The target is an ABM domain-containing protein from Alphaproteobacteria.

Target sequence: MYARIAEFQSTSKVNCDMIIAFFQNVMIPRNIKNGQLSCEVYRVSETTGFVISSFKNKADATKVMKIMADELNEVKGNTKIKLIEGERIFRIDQ

Starting binder sequence: MVTEEEIVRVFRGLMEFYEELGRDPEKAERIARRLSRFVSKLPDEDYRELLRAALRLGEKYGPEAGMTDRELKFLLFYVRNMA

Modelled complex:
């Protein structure tokens, strides 16, 4: 299991709303169709939030990154994006 | 090739989409899907023509809505990539 966390910070509330809608309606559905396992979007403030994406493995995460590269570049025009990612080392459920 | 009527219709739709994003996300999605039915099918040459024309209209009318050129370009890219 492999995860990518994307922190986002937009220049305004409207730009943040725009980016979240684009994630929800365009990027995430297409990424799921191309091997992403799950995606969660969290709002932190009017202009900030983060995305947690899960994949079976690093290769799938890399594939999805290549597929969304152009879209991510367009998002970065209005929004600062920071990425961290890594392998799951353990999972504990309730 | 896009007509003047099509350019104006898309531009008005993008301004409406921009306005509703902060007010009514479900309505904003419906507007975006309506625009996408036209914009997503355009050949690349016609899309570029539409973008250039919409940016010219945005210089005149976008400031009243508070929409920047970069926001306009992004929303047009958005509706082109829905579907």
């Amino acid at each position: 299991m492999y995860a990518r966390i994307a922190e986002f910070q937009s220049t305004s509330k409207v730009n943040c709303d725009m980016i979240i809608a684009f994630f929800q309606n365009v990027m995430i559905p297409r990424n799921i169709k191309n091997g992403q396992l799950s995606c969660e979007v969290y709002r932190v403030s009017e202009t900030t939030g983060f995305v947690i994406s899960s994949f079976k493995n690093k290769a799938d995460a890399t594939k999805v990154m290549k597929i969304m590269a152009d879209e991510l570049n367009e998002v970065k025009g209005n929004t600062k994006i920071k990425l961290i990612e890594g392998e799951r080392i353990f999972r504990i459920d309730q | 090739m896009v007509t003047e009527e099509e350019i104006v219709r898309v531009f008005r739709g993008l301004m409406e989409f921009y306005e509703e994003l902060g007010r009514d996300p479900e309505k904003a999605e419906r507007i975006a899907r309506r625009l996408s039915r036209f914009v997503s099918k355009l050949p690349d040459e016609d899309y570029r023509e539409l973008l250039r024309a919409a940016l010219r209209l945005g210089e005149k009318y976008g400031p009243e809505a508070g929409m920047t050129d970069r926001e306009l370009k992004f929303l047009l890219f958005y509706v082109r990539n829905m579907a």

Every structure here, and every gain, loss or lack of change in binding, is computed rather than measured.

## Variant 1: Tyr78Trp

Binder Tyr78, in helix 4, packs against target Ala21, Phe22 and Val26 and hydrogen-bonds to Asn25 and the Ala21 backbone. If Tyr78Trp is applied, binding is predicted to go down. Tryptophan keeps the packing and reaches target Met18, but the hydrogen bonds disappear, and binder Arg70 loses target Gly77 and Asn78. Extra ring surface probably cannot make up for the missing hydroxyl. The starting design remains the baseline.

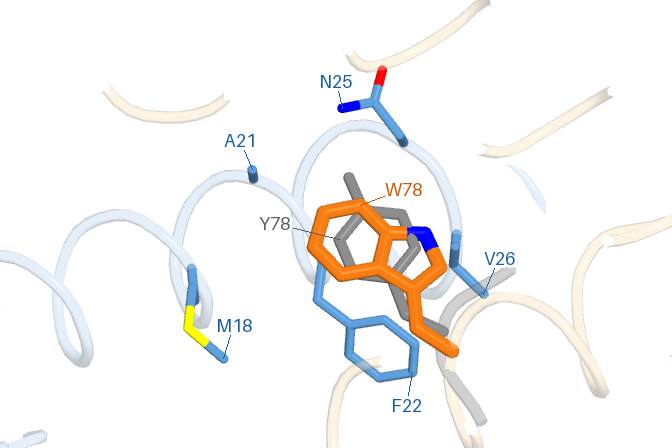
Tyr78Trp beside target Ala21, Phe22, Asn25 and Val26, with the old side chain gray, the new one orange and target residues blue. Here and below, any dashes link polar atoms that lie close in one sampled model; the description keeps to bonds found in a majority of the models.

## Variant 2: Arg70Glu, Phe74Gln, Tyr78Phe

Along helix 4, binder Arg70 touches target Gly77 and Asn78, Phe74 nestles among target Met18, Ile19, Phe22, Glu74 and Val75, and Tyr78 bonds to Ala21 and Asn25. As a result of these substitutions, much predicted affinity is lost. No reliable bound arrangement emerges. A charge reversal, a polar group in a greasy patch and a missing hydroxyl could each contribute.

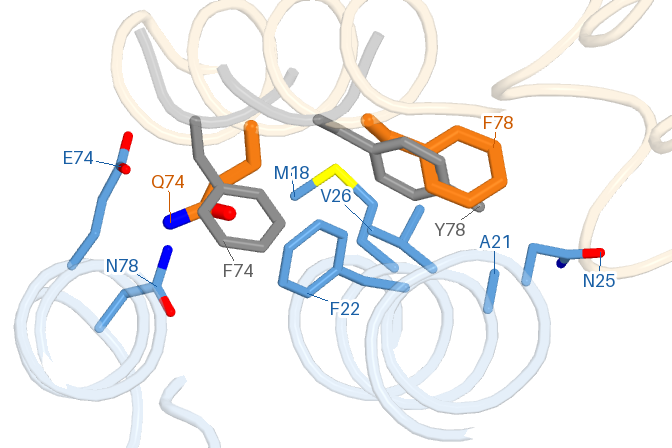
Phe74Gln and Tyr78Phe with target Met18, Phe22, Asn25 and Glu74.

## Variant 3: Glu71Asp

Binder Glu71, in helix 4, hydrogen-bonds to target Asn15 and lies against Asn15 and Met18. For this binder, Glu71Asp is predicted to help binding. The shorter aspartate keeps the negative charge but retains only the Met18 contact, so its own contacts do not explain the gain. Asp71 enters the baseline.

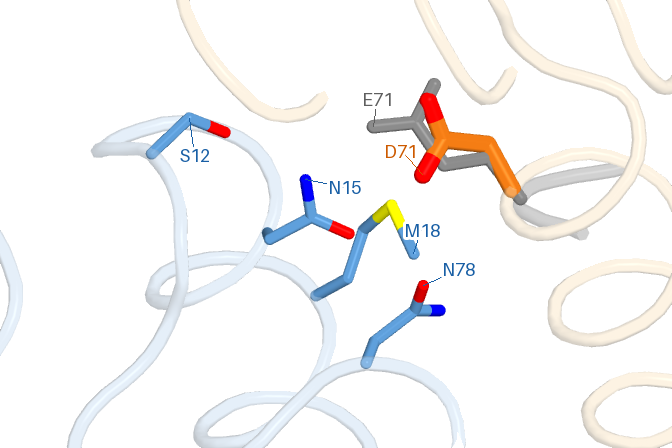
Glu71Asp near target Asn15, Met18 and Asn78.

## Variant 4: Gly22Pro

Binder Gly22, in helix 1, only grazes target Asp17. The computed effect of Gly22Pro on binding is neutral. Proline grazes the same residue, and this peripheral spot seems to tolerate its rigid ring. The baseline keeps glycine.

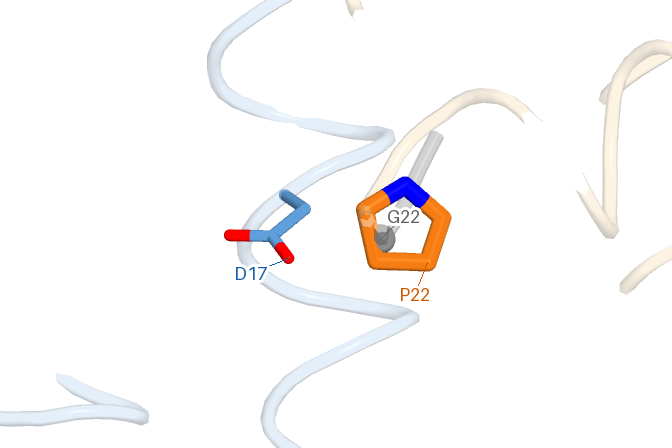
Gly22Pro beside target Asp17.

## Variant 5: Asp69Pro

Binder Asp69, in helix 4, has no lasting contact with the target. If Asp69Pro is applied, binding is expected to stay flat. Proline also stays clear of the target, which likely explains the indifference. The baseline is unchanged.

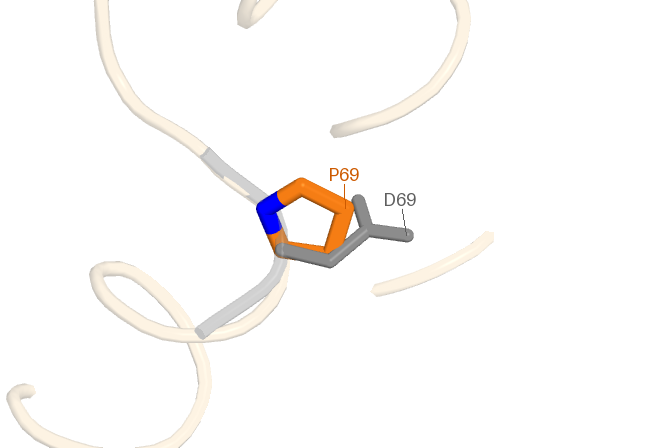
Asp69Pro, with no target residue near enough to draw.

## Variant 6: Arg70Glu

In the current baseline, binder Arg70 rests on target Gly77 and hydrogen-bonds to its backbone. As a result of Arg70Glu, predicted affinity is lost. Glutamate merely brushes Gly77 and Asn78, and binder Tyr18 loses target Met18. A carboxylate cannot donate a hydrogen bond to a backbone carbonyl, and it may be repelled by nearby target Glu74. Arg70 stays.

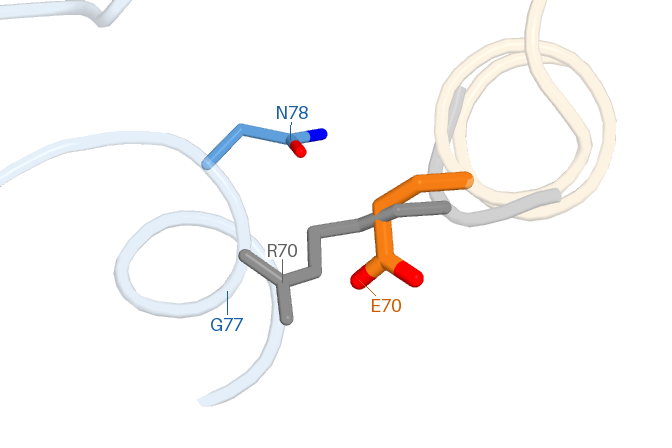
Arg70Glu with target Gly77 and Asn78.

## Variant 7: Tyr78Gln

Binder Tyr78 combines packing on target Ala21, Phe22 and Val26 with hydrogen bonds to Ala21 and Asn25. For this binder, Tyr78Gln hinders modelled binding. Glutamine bonds to Asn25 and the Phe22 backbone and still touches Ala21, but misses Val26. Target Asn25 gains contact with binder Met82 while losing binder Glu29. Taken with the tryptophan result, this suggests the site wants both a ring and a well-placed polar tip, and tyrosine is retained.

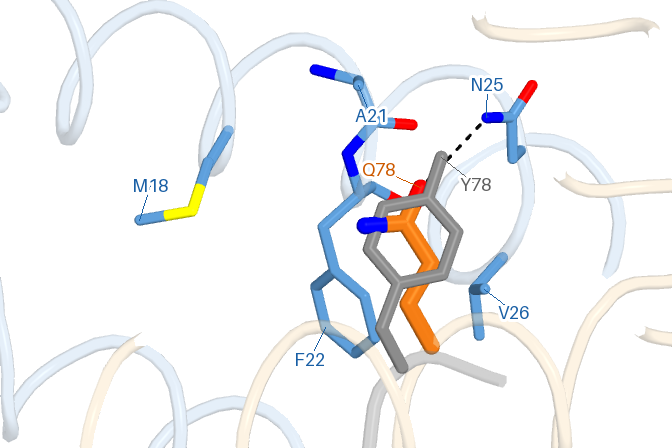
Tyr78Gln among target Ala21, Phe22, Asn25 and Val26.

## Variant 8: Tyr18Met

Binder Tyr18, in helix 1, covers target Val14 and Met18. The predicted effect of Tyr18Met on binding is negative. The new methionine touches only Val14, probably because a narrow, flexible chain spans this nonpolar patch less well than a broad ring. The baseline keeps Tyr18.

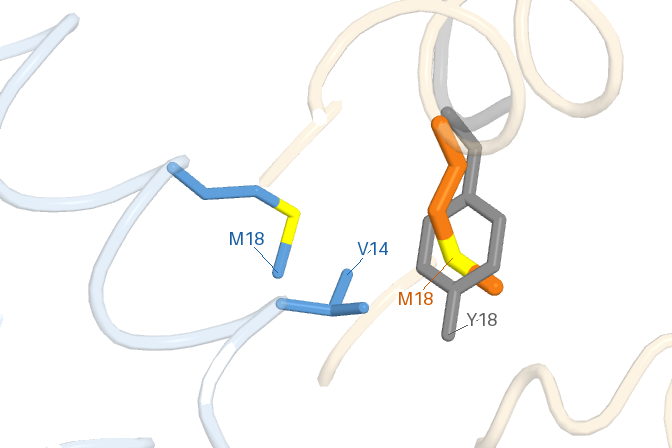
Tyr18Met against target Val14 and Met18.

## Variant 9: Arg70Glu, Asp71Glu, Lys73Arg

In helix 4, binder Arg70 bonds to the target's Gly77 backbone, Asp71 touches target Met18, and Lys73 skims target Glu74. If all three substitutions are applied, predicted binding goes down. Binder Arg73 forms a salt bridge with Glu74 and Glu71 regains target Asn15, but Glu70 only brushes Gly77 and Asn78. Glutamate has already fared worse at 70 and at 71 separately, so the new bridge apparently fails to compensate. None of these is kept.

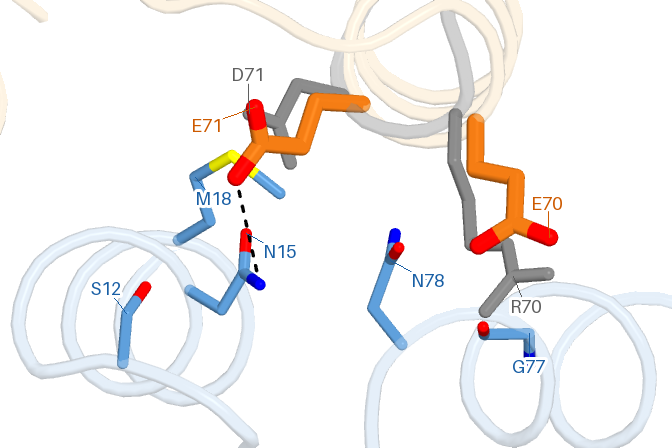
Asp71Glu and Arg70Glu with target Asn15, Met18, Gly77 and Asn78.

## Variant 10: Glu29Lys, Asp71Leu, Tyr78Met

Binder Glu29, in helix 2, and Tyr78 both hydrogen-bond to target Asn25, while binder Asp71 touches target Met18. As a result of these substitutions, predicted affinity falls sharply. The model cannot place the binder with confidence. Replacing both partners of Asn25 is a plausible cause, though losing the acid at 71 may also matter.

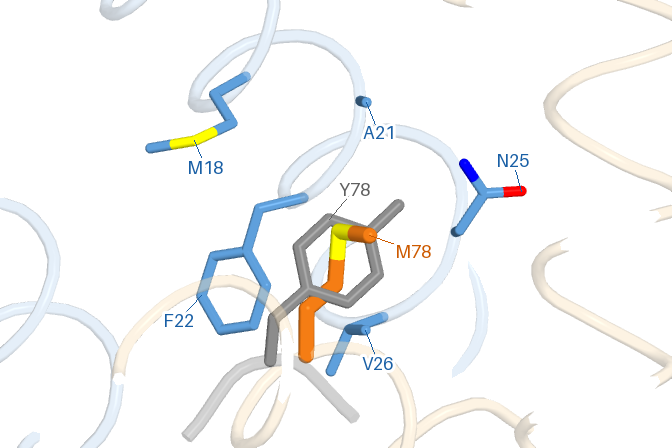
Tyr78Met with target Ala21, Phe22, Asn25 and Val26.

## Variant 11: Phe74Ile, Phe77Leu, Tyr78Met

These aromatic residues of binder helix 4 all meet target Phe22. Phe74 also covers target Met18, Ile19, Glu74 and Val75, Phe77 touches target Glu71 and Glu74, and Tyr78 reaches Ala21, Asn25 and Val26. For this binder, the combination is predicted to hinder binding.

Ile74 keeps only target Met18 and Glu74, Leu77 only Phe22, and Met78 only Ala21 and Phe22. Binder Glu29 lets go of Asn25. Binder Asp71, Asn81 and Met82 pick up target Asn78, Val26 and Asn25 respectively, but this seems too little to replace the rings' broad coverage. The baseline stands.

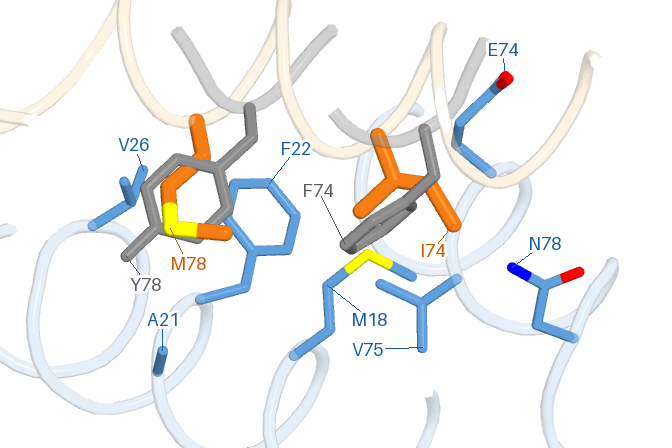
Phe74Ile and Tyr78Met with target Met18, Ala21, Phe22 and Glu74.

## Variant 12: Arg70Val, Phe74Arg, Tyr78Gln

Binder Arg70 holds the target's Gly77 backbone, while Phe74 and Tyr78 cover the surface around target Phe22. The computed effect of these substitutions on binding is strongly negative. No dependable complex is found. Glutamine at 78 was already unfavorable alone, and here valine removes a hydrogen-bond donor while arginine brings charge into a largely nonpolar site.

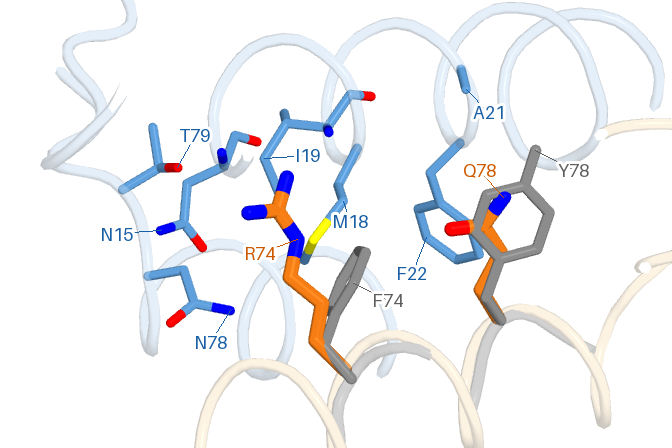
Phe74Arg and Tyr78Gln, overlaid on the earlier design's pose, with target Met18, Ile19, Ala21 and Phe22.

## Variant 13: Arg70Asn, Asp71Trp, Tyr78Met

Binder Arg70 contacts target Gly77, Asp71 contacts Met18, and Tyr78 bonds to Ala21 and Asn25. If these substitutions are applied, binding is expected to drop steeply. The binder's placement becomes uncertain. Shorter reach at 70, bulk at 71 and the loss of the tyrosine are all possible causes that this variant cannot separate.

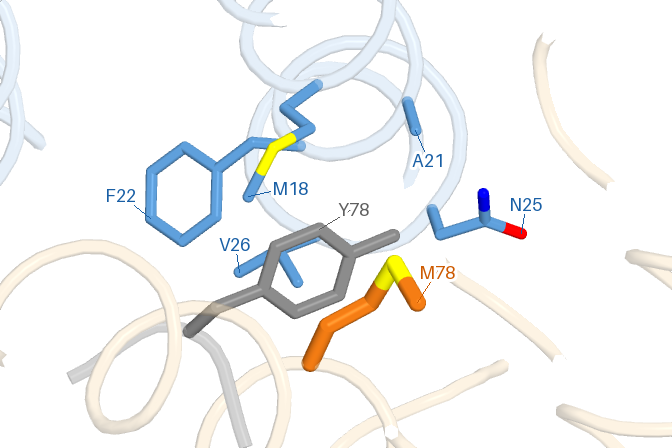
Tyr78Met near target Met18, Ala21, Phe22 and Asn25.

## Variant 14: Gly22Pro, Asp69Pro, Met82Leu

Binder Gly22 grazes target Asp17, Asp69 has no stable target contact, and Met82, in the loop after helix 4, only just reaches target Val26. As a result of these substitutions, predicted affinity is gained. The prolines add no contacts, while Leu82 settles against target Asn25 and Val26. Each proline was neutral alone, so the branched leucine's closer fit is a likely contributor, but it is never tested by itself. All three join Asp71 in the baseline.

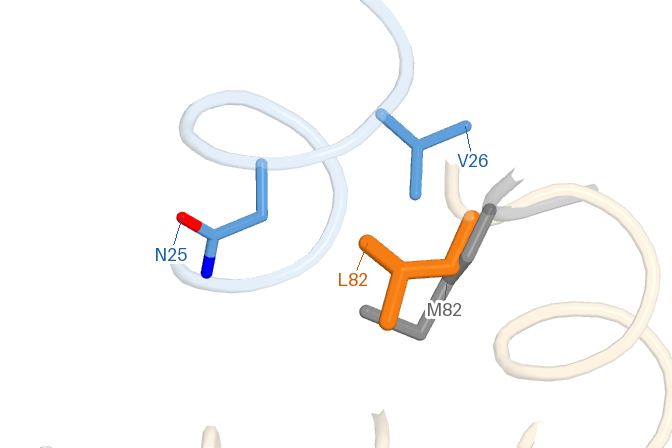
Met82Leu beside target Asn25 and Val26.

## Variant 15: Asp71Lys

In the updated baseline, binder Asp71 makes only glancing contact with target Asn15, Met18 and Asn78. For this binder, Asp71Lys is predicted to hinder binding severely. Lysine skims the same residues, but binder Tyr18 loses target Met18 and binder Glu29 loses Asn25. Local contacts do not explain so large a drop; the longer, oppositely charged side chain may shift how the binder sits. Asp71 stays.

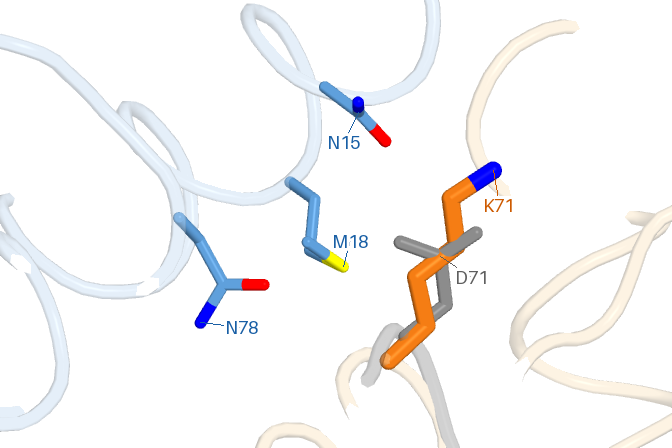
Asp71Lys with target Asn15, Met18 and Asn78.

## Variant 16: Arg70Val, Asp71Leu, Leu82Met

Binder Arg70 now rests on target Gly77 and engages target Glu74 through a salt bridge and a backbone hydrogen bond. Binder Asp71 skims Asn15, Met18 and Asn78, and Leu82 lies against Asn25 and Val26. The modelled effect of these substitutions on binding is strongly negative. No trustworthy docking results. Methionine at 82 was compatible with earlier baselines, so stripping the charges from 70 and 71 is the likelier cause.

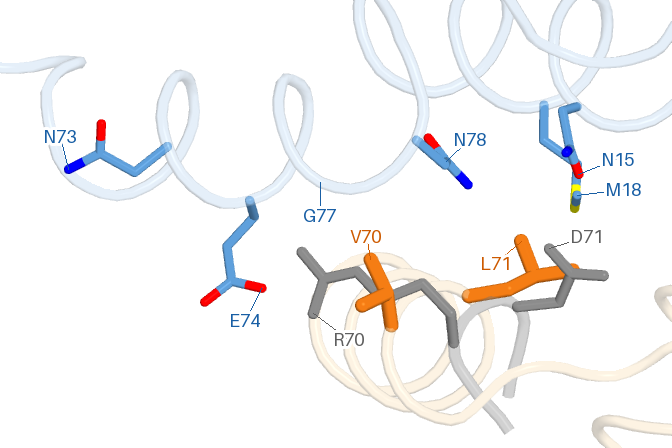
Arg70Val and Asp71Leu with target Asn15, Met18, Glu74, Gly77 and Asn78.

## Variant 17: Phe74His

Binder Phe74 sits among target Met18, Ile19, Phe22, Glu74 and Val75. If Phe74His is applied, predicted binding goes down sharply. This substitution alone leaves the model without a credible complex. Histidine is aromatic but smaller and more polar, so the site probably needs hydrophobic bulk as well as a flat shape. Phe74 is retained.

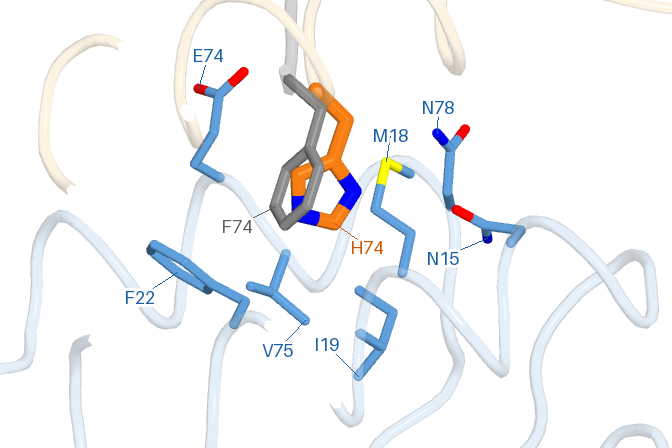
Phe74His among target Met18, Ile19, Phe22, Glu74 and Val75.

## What this target wants

The best design is variant 14, carrying Gly22Pro, Asp69Pro, Glu71Asp and Met82Leu. It is predicted to bind far better than the starting design, with a confidently modelled interface.

Final binder sequence: MVTEEEIVRVFRGLMEFYEELPRDPEKAERIARRLSRFVSKLPDEDYRELLRAALRLGEKYGPEAGMTPRDLKFLLFYVRNLA

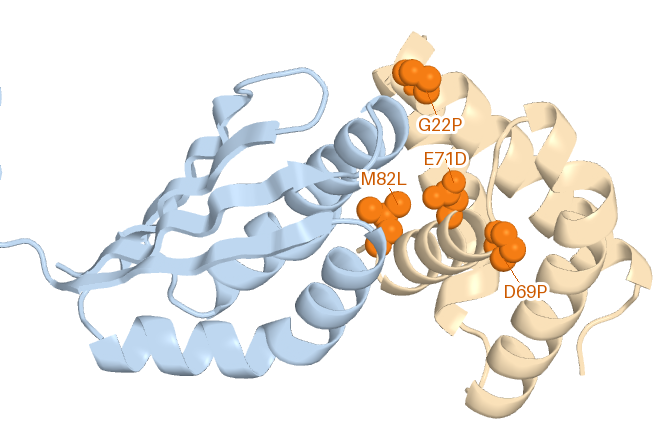
The final complex, with the target pale blue, the binder pale orange and side chains that differ from the start as orange spheres.

The predictions favor an aromatic face on binder helix 4. Phe74 fills the hydrophobic patch around target Met18 and Phe22, Phe77 flanks it, and Tyr78 supplies both a ring and hydrogen bonds to target Ala21 and Asn25. Binder Tyr18 extends the cover to target Val14 and, with Leu21 and Leu75, surrounds target Met18. Leu21 and Leu75 are never varied, and Phe77 changes only alongside other positions.

At the edges, the predictions favor a long, positive donor at binder 70, facing target Glu74 and Gly77, and a short acid at 71. Binder Glu29 bonds to target Asn25 and Leu82 packs against Asn25 and Val26, though neither is tested alone. Binder positions 22 and 69 tolerate proline.

The predictions argue against polar residues at binder 74, charge reversal at 70 or 71, trading the interface rings for aliphatic chains, and replacements at 78 that offer only a ring or only a polar tip.